Side-chain substitutions in an antibody Fv against a BON domain-containing protein

The starting design is an antibody Fv that rests mainly through its VH loops on a BON domain-containing protein from Salinibacterium hongtaonis. All structures and binding effects described here are computed predictions, and none is an experimental finding. Residues are numbered sequentially along each chain.

Target sequence: MIDRGVERDSIVTSPLFEIVIKGTLSDPVAALLEGFRVTEVASGWTHLVGPIPDQARLQGILSVFSYLNIELVSVNPVTHP

Starting design: VH: QVQLVQSGAEVKKPGSSVKVSCKASGGSIFASRISWVRQAPGQGLEWMGWILPLLGTTNYAQKFQGRVIITADESSNTAYMELNSLKSEDTAVYYCAKGRGYNSSEKVITKGNAFGIWGQGTMVTVSS VL: DIVLTQTPLSLPVSLGDQASISCRSSQSVLDNFGINLLHWYLQKPGQSPKLLIYKASNRYSGVPDRFSGSGSGTDFTLKISRVEAEDLGVYFCSQDDEDARTTFGAGTKLELK

CDR-H3 lies along the target's Gly35 to Val38, where a loop runs into a strand. VH Ile109 forms backbone hydrogen bonds with target Gly35 and Phe36, and VH Lys107 does so with Val38. VH Val108 lies against target Arg37, VH Lys111 against Glu34 and VL Phe33 against Gly35. In CDR-H1, VH Arg33 makes a salt bridge with target Glu34, while VH Phe30 and Ala31 meet target Tyr67 and Pro28. Each round is compared with the reference, the best design so far.

Q: Round 1 makes VH p.Ile109Pro. Besides its backbone bonds, the isoleucine packs against target Leu25, Ala30, Leu33 and Glu34. What happens?

A: The substitution is predicted to be severely damaging, and no reliable pose emerges. Proline lacks a backbone NH and restricts the chain, so it probably disrupts the pairing with the target backbone.

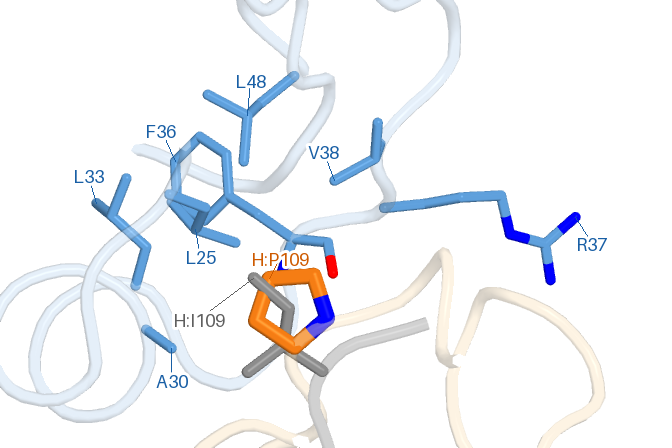
VH p.Ile109Pro near target Leu25, Ala30, Leu33 and Phe36, with the old side chain gray, the new one orange and target residues blue. Dashes in these pictures mark polar contacts in a single prediction; only those that persist from model to model count as bonds in the text.

Q: Round 2 tries VH p.Tyr102Phe in CDR-H3, where the tyrosine rests on target Leu25 and Ala30. How does it fare?

A: The variant is a better predicted binder and becomes the reference. Phenylalanine keeps those contacts and adds target Val38. This nonpolar patch may suit the ring better without its hydroxyl.

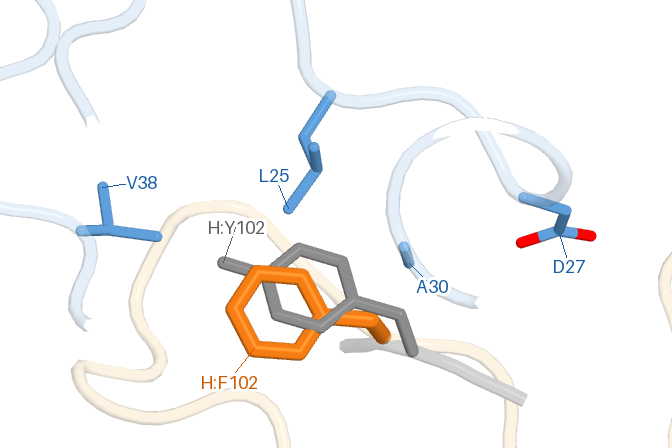
VH p.Tyr102Phe with target Leu25, Asp27, Ala30 and Val38.

Q: Round 3 combines VH p.Gly101His/p.Ile109Leu. The glycine grazes target Asp27, and the isoleucine sits among target Leu25, Ala30, Leu33 and Glu34. What follows?

A: The modelled interface deteriorates, and neither substitution is kept. The pose shifts, with VH His101 and Phe102 both hydrogen bonding to target Asp27. VH Leu109 retains the backbone bonds but trades target Glu34 for Phe36. The histidine's bulk may force the shift, though this round cannot separate the substitutions.

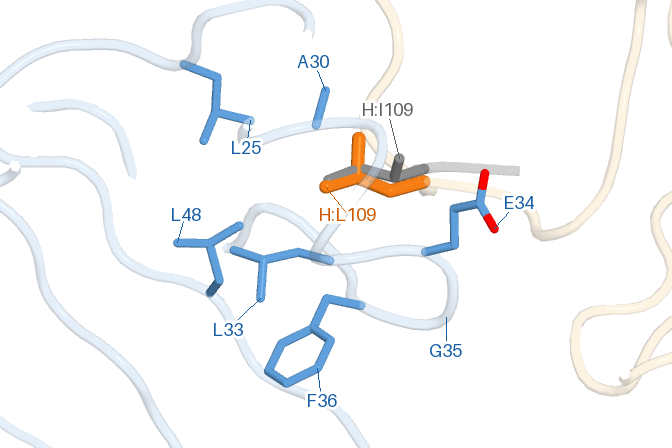
VH p.Ile109Leu with target Leu25, Ala30, Leu33, Glu34 and Phe36.

Q: Round 4 makes VH p.Thr110Ser at a CDR-H3 position with no steady target contact. Does it matter?

A: It is predicted to impair binding and is dropped. The serine only brushes target Glu34, and the contacts do not explain the loss.

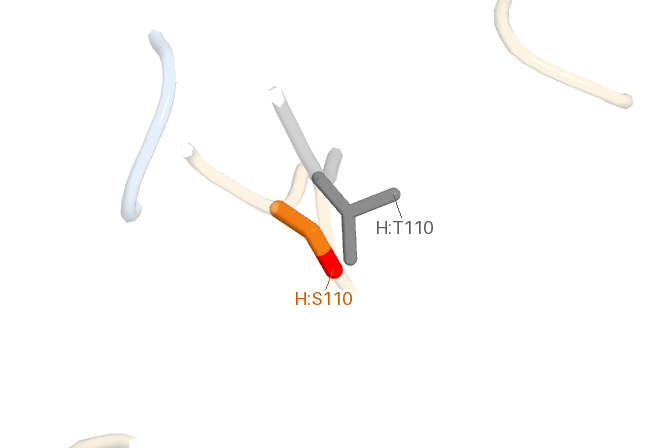
VH p.Thr110Ser, with no target residue close enough to be drawn.

Q: Round 5 tests VH p.Ala31Leu/p.Phe102Val/p.Glu106Ile. The alanine meets target Asp27 and Pro28, the phenylalanine covers Leu25, Ala30 and Val38, and the glutamate just reaches Val38. What is the result?

A: The variant is a far poorer predicted binder, with no dependable pose. Leucine could crowd the space at VH 31, and valine may be too short at VH 102, but no single substitution can be blamed.

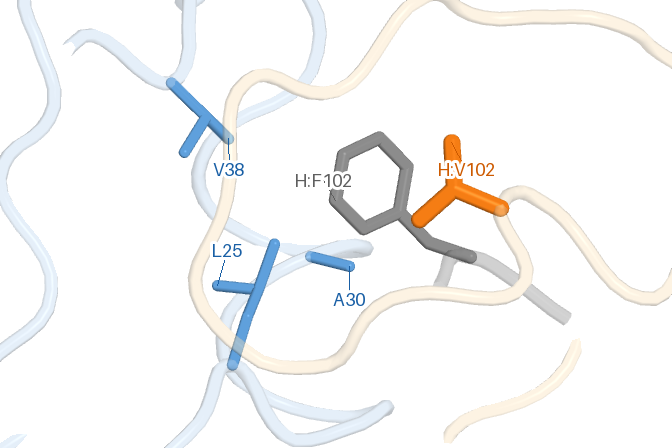
VH p.Phe102Val laid onto the earlier design's pose, with target Leu25, Ala30 and Val38.

Q: Round 6 takes VH p.Gly101His alone, replacing the glycine that grazes target Asp27. What does it do?

A: The modelled interface deteriorates sharply. The histidine now lies against target Ala31 and Glu34, hydrogen bonding to the latter, while VH Phe102 loses target Ala30. A bulky side chain here probably displaces the loop at a cost the new bond cannot repay, so glycine stays.

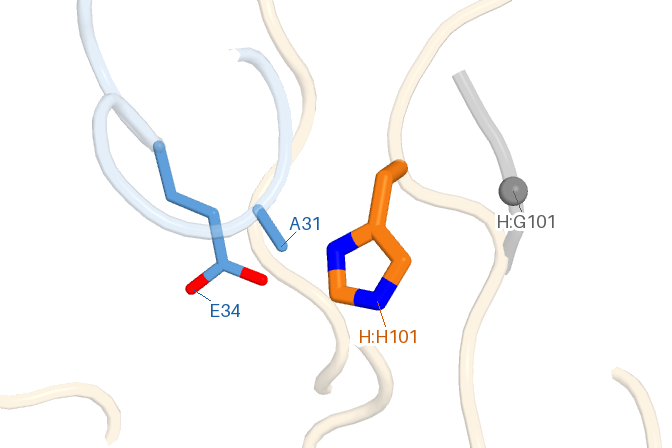
VH p.Gly101His with target Ala31 and Glu34, the old binder laid onto the new pose.

Q: Round 7 pairs VH p.Phe102Arg/p.Thr110Ser. The ring covers target Leu25, Ala30 and Val38, while the threonine has no steady partner. How does the pair perform?

A: It is predicted to be advantageous, and both substitutions enter the reference. The arginine only skims target Leu25 and Val38, the serine makes no lasting contact, and VH Ile109 gains target Phe36. These contacts leave the gain largely unexplained. Serine alone was unfavorable, which points to the arginine or to the combination.

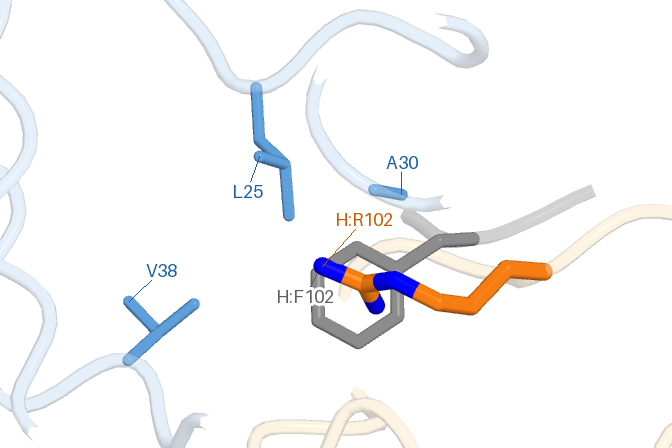
VH p.Phe102Arg with target Leu25, Ala30 and Val38.

Q: Round 8 introduces VH p.Ile109Arg. The isoleucine now touches target Leu25, Ala30, Leu33, Glu34 and Phe36. What is the effect?

A: The variant is expected to be a much weaker binder, and no trustworthy pose is found. Despite the nearby target Glu34, the pocket is mostly hydrophobic and probably cannot bury a long, charged side chain.

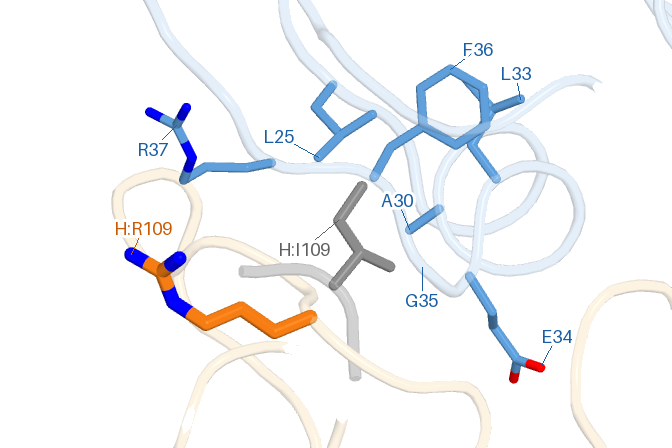
VH p.Ile109Arg laid onto the earlier design's pose, with target Leu25, Ala30, Leu33, Glu34 and Phe36.

Q: Round 9 makes VH p.Phe30Tyr/p.Arg33Asn. The phenylalanine lies against target Tyr67, and the arginine forms the salt bridge with target Glu34. What happens?

A: The pair is predicted to impair binding greatly. VH Tyr30 keeps target Tyr67, but the salt bridge disappears and the pose shifts. VH Asn33 instead makes a backbone hydrogen bond with target Asp27, VH Leu52 meets Asp27 and Pro28, and VH Arg102 settles on Leu25. Losing the charge pair is the likelier cause, although it is not tested alone.

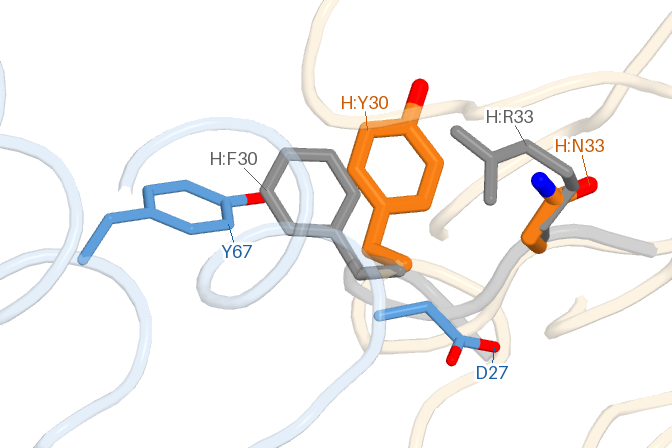
VH p.Phe30Tyr/p.Arg33Asn with target Asp27 and Tyr67, the old binder laid onto the new pose.

Q: Round 10 tests VH p.Ile109Leu by itself, in the pocket of target Leu25, Ala30, Leu33, Glu34 and Phe36. How does leucine compare?

A: It is predicted to be tolerated, with essentially no change, so the reference keeps isoleucine. Leucine gives up target Glu34 but preserves the hydrophobic contacts and backbone bonds, which probably matter more. This also implicates the histidine in round 3.

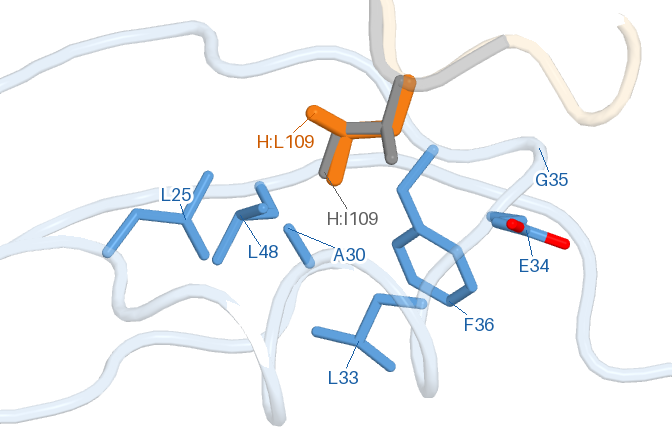
VH p.Ile109Leu with target Leu25, Ala30, Leu33, Phe36 and Leu48.

Q: Round 11 tries VH p.Leu52Met in CDR-H2, where the leucine rests on target Ala31. What is the outcome?

A: The variant is a poorer predicted binder and is set aside. Methionine keeps that contact, and VH Leu55 gains target Leu32, so the contacts offer no clear reason. Methionine's greater flexibility may carry a cost.

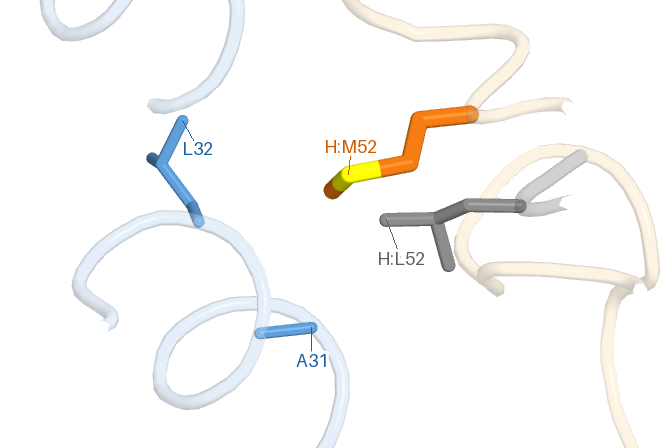
VH p.Leu52Met with target Ala31 and Leu32.

Q: Round 12 combines VH p.Gly99Asn/p.Ile109Leu/p.Gly112Ala. Neither CDR-H3 glycine touches the target steadily, while the isoleucine occupies the pocket by target Leu25 and Leu33. What results?

A: The modelled interface improves, and all three are carried forward. VH Leu109 sits as in round 10, and neither VH Asn99 nor Ala112 makes a steady contact. Since leucine alone was neutral, replacing one or both glycines may help by stiffening the loop, though neither is tested separately.

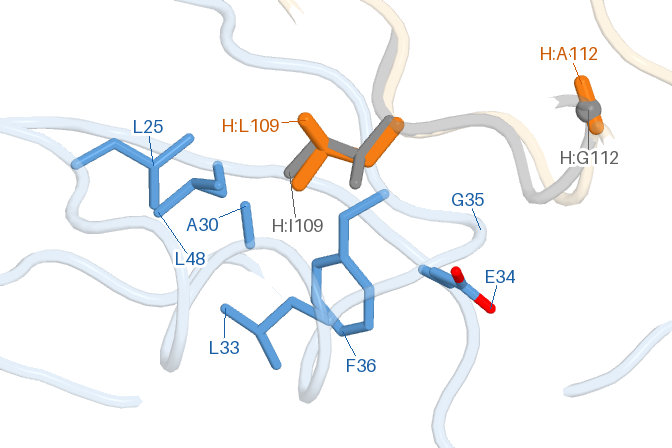
VH p.Ile109Leu/p.Gly112Ala with target Leu25, Ala30, Leu33, Glu34 and Phe36.

Q: Round 13 makes VH p.Leu52Thr/p.Leu109Glu/p.Ser110Arg. VH Leu52 now only grazes target Ala31, VH Leu109 fills the hydrophobic pocket, and VH Ser110 brushes target Glu34. How does the variant fare?

A: It is expected to be a far weaker binder and cannot be placed with confidence. Burying glutamate in the pocket is a plausible cause, echoing arginine in round 8, but the other substitutions may contribute.

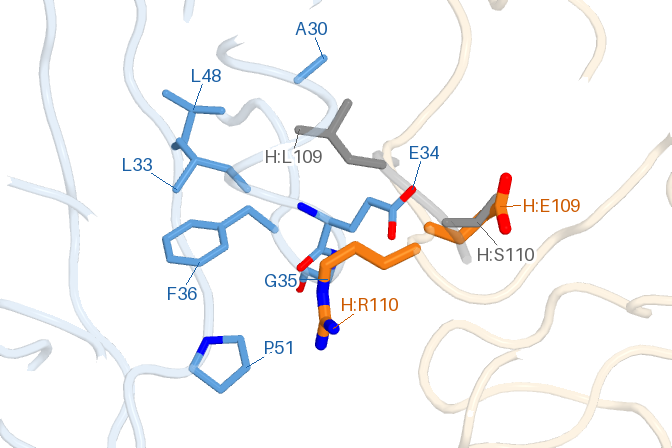
VH p.Leu109Glu/p.Ser110Arg laid onto the earlier design's pose, with target Ala30, Leu33, Glu34 and Phe36.

Q: Round 14 tests VH p.Lys107Ile/p.Val108Met/p.Lys111Asn. VH Lys107 packs and pairs backbones with target Val38, VH Val108 lies on Arg37, and VH Lys111 on Glu34. What follows?

A: The set is predicted to be highly damaging, leaving no reliable pose. It may unsettle the stretch that pairs with the target strand, and it removes a positive charge beside target Glu34. The individual effects remain unknown.

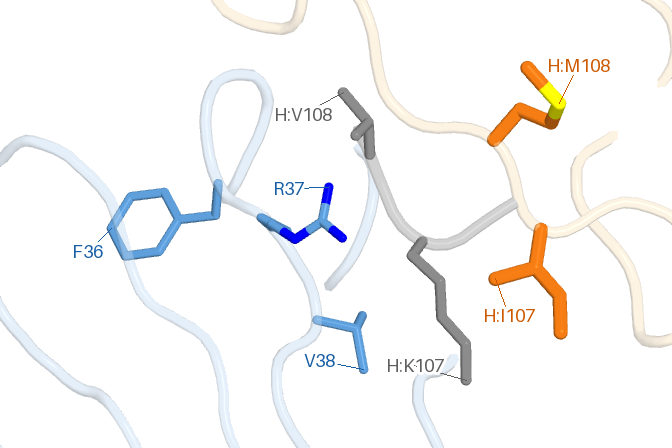
VH p.Lys107Ile/p.Val108Met laid onto the earlier design's pose, with target Phe36, Arg37 and Val38.

Q: Round 15 pairs VH p.Arg102Tyr/p.Lys107Leu. The arginine lightly touches target Leu25 and Ala30, and the lysine lies along target Val38. What is the effect?

A: The result is a much poorer predicted binder. Yet VH Leu107 keeps the lysine's contacts, and VH Tyr102 packs against target Leu25, Asp27 and Ala30, with a backbone hydrogen bond to Asp27. VH Leu54 and Glu74 gain target Val64 and Tyr67, while VH Ala31 loses Asp27. The contacts do not account for the decline, though tyrosine was already the less favored residue in round 2, and removing positive charge may hurt against this acidic target.

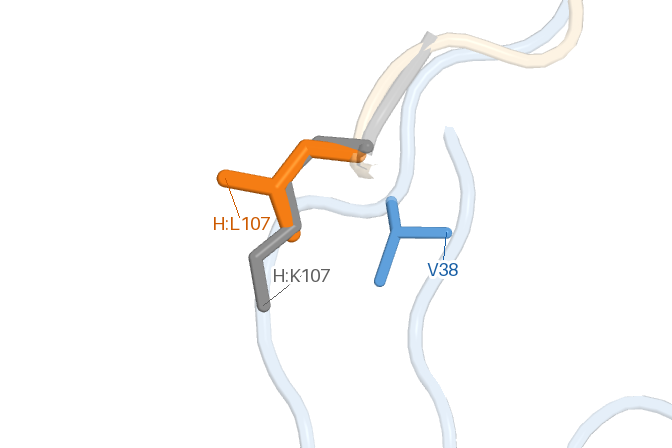
VH p.Lys107Leu with target Val38.

Q: Round 16 makes VH p.Leu52Tyr/p.Leu55Ser in CDR-H2. VH Leu52 grazes target Ala31, and VH Leu55 grazes Leu32 and Val64. What happens?

A: The pair is predicted to impair binding and is not kept. The tyrosine packs against target Ala31 and hydrogen bonds to the Pro28 backbone, while the serine has no steady contact. VH Leu54 moves from target Pro28 to Val64 and Tyr67, and target Asp27 exchanges VH Ala31 for a backbone hydrogen bond with VH Arg102. The larger ring may push neighboring residues out of place, or the lost leucine at VH 55 may matter.

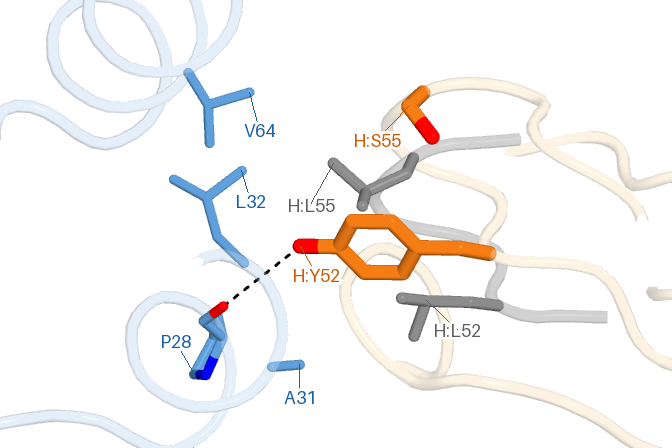
VH p.Leu52Tyr/p.Leu55Ser with target Pro28, Ala31, Leu32 and Val64.

Q: Round 17 tries VH p.Phe30Val/p.Leu55Asp. The phenylalanine lightly touches target Tyr67, and the leucine skims target Leu32 and Val64. How does the interface respond?

A: The modelled interface deteriorates markedly. Neither new residue holds a target contact. Valine probably falls short of target Tyr67, and aspartate is a poor match for a nonpolar surface, but their shares cannot be separated.

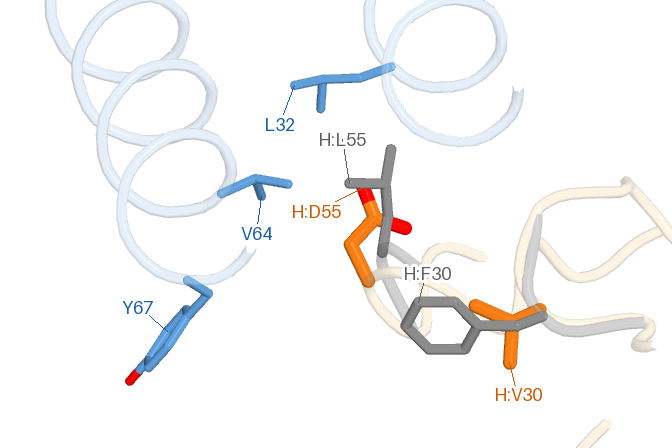
VH p.Phe30Val/p.Leu55Asp with target Leu32, Val64 and Tyr67.

Q: Round 18 makes VH p.Leu54Val, replacing a CDR-H2 leucine that rests on target Pro28. What is the result?

A: The variant is expected to be a weaker binder, so leucine stays. Valine makes no steady contact, probably because it is too short to reach the proline.

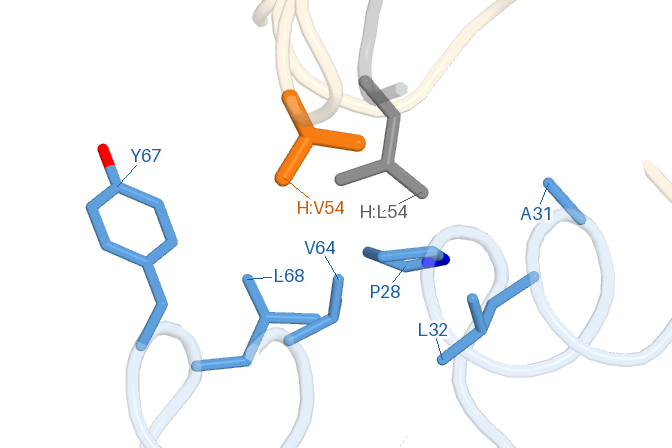
VH p.Leu54Val with target Pro28, Ala31, Leu32 and Val64.

The best design overall comes from round 12 and carries VH p.Gly99Asn/p.Tyr102Arg/p.Ile109Leu/p.Thr110Ser/p.Gly112Ala, with VL unchanged. It is a far better predicted binder than the starting design, and its interface is modelled with confidence.

Final design: VH: QVQLVQSGAEVKKPGSSVKVSCKASGGSIFASRISWVRQAPGQGLEWMGWILPLLGTTNYAQKFQGRVIITADESSNTAYMELNSLKSEDTAVYYCAKNRGRNSSEKVLSKANAFGIWGQGTMVTVSS VL: DIVLTQTPLSLPVSLGDQASISCRSSQSVLDNFGINLLHWYLQKPGQSPKLLIYKASNRYSGVPDRFSGSGSGTDFTLKISRVEAEDLGVYFCSQDDEDARTTFGAGTKLELK

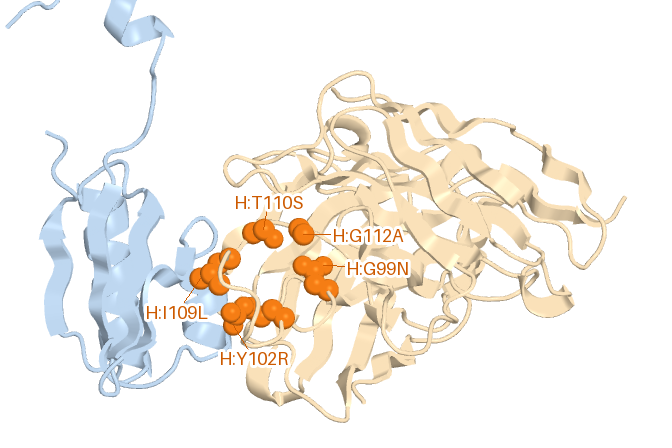
The whole final complex, with the target pale blue, the binder pale orange and side chains that differ from the start as orange spheres.

For this target, the predictions favor a CDR-H3 whose backbone pairs with target Gly35, Phe36 and Val38, with leucine or isoleucine at VH 109 in the pocket of target Leu25, Ala30, Leu33 and Phe36. They favor keeping positive VH Arg33 and Lys111 at target Glu34, VH Lys107 and Val108 along the strand, and VL Phe33 against target Gly35 to Arg37. At target Pro28, the preferred arrangement has a small VH Ala31 and the reach of VH Leu54, with leucines retained at VH 52 and 55. VH Arg102 with Ser110, and Asn99 with Ala112, are supported only within their combinations and make little direct contact.

The predictions argue against proline or charge at VH 109, histidine in place of VH Gly101, and shorter or polar residues facing the nonpolar surface of target Pro28, Leu32 and Val64. They also caution against judging a substitution by a new hydrogen bond, since several variants gain one and are still poorer predicted binders.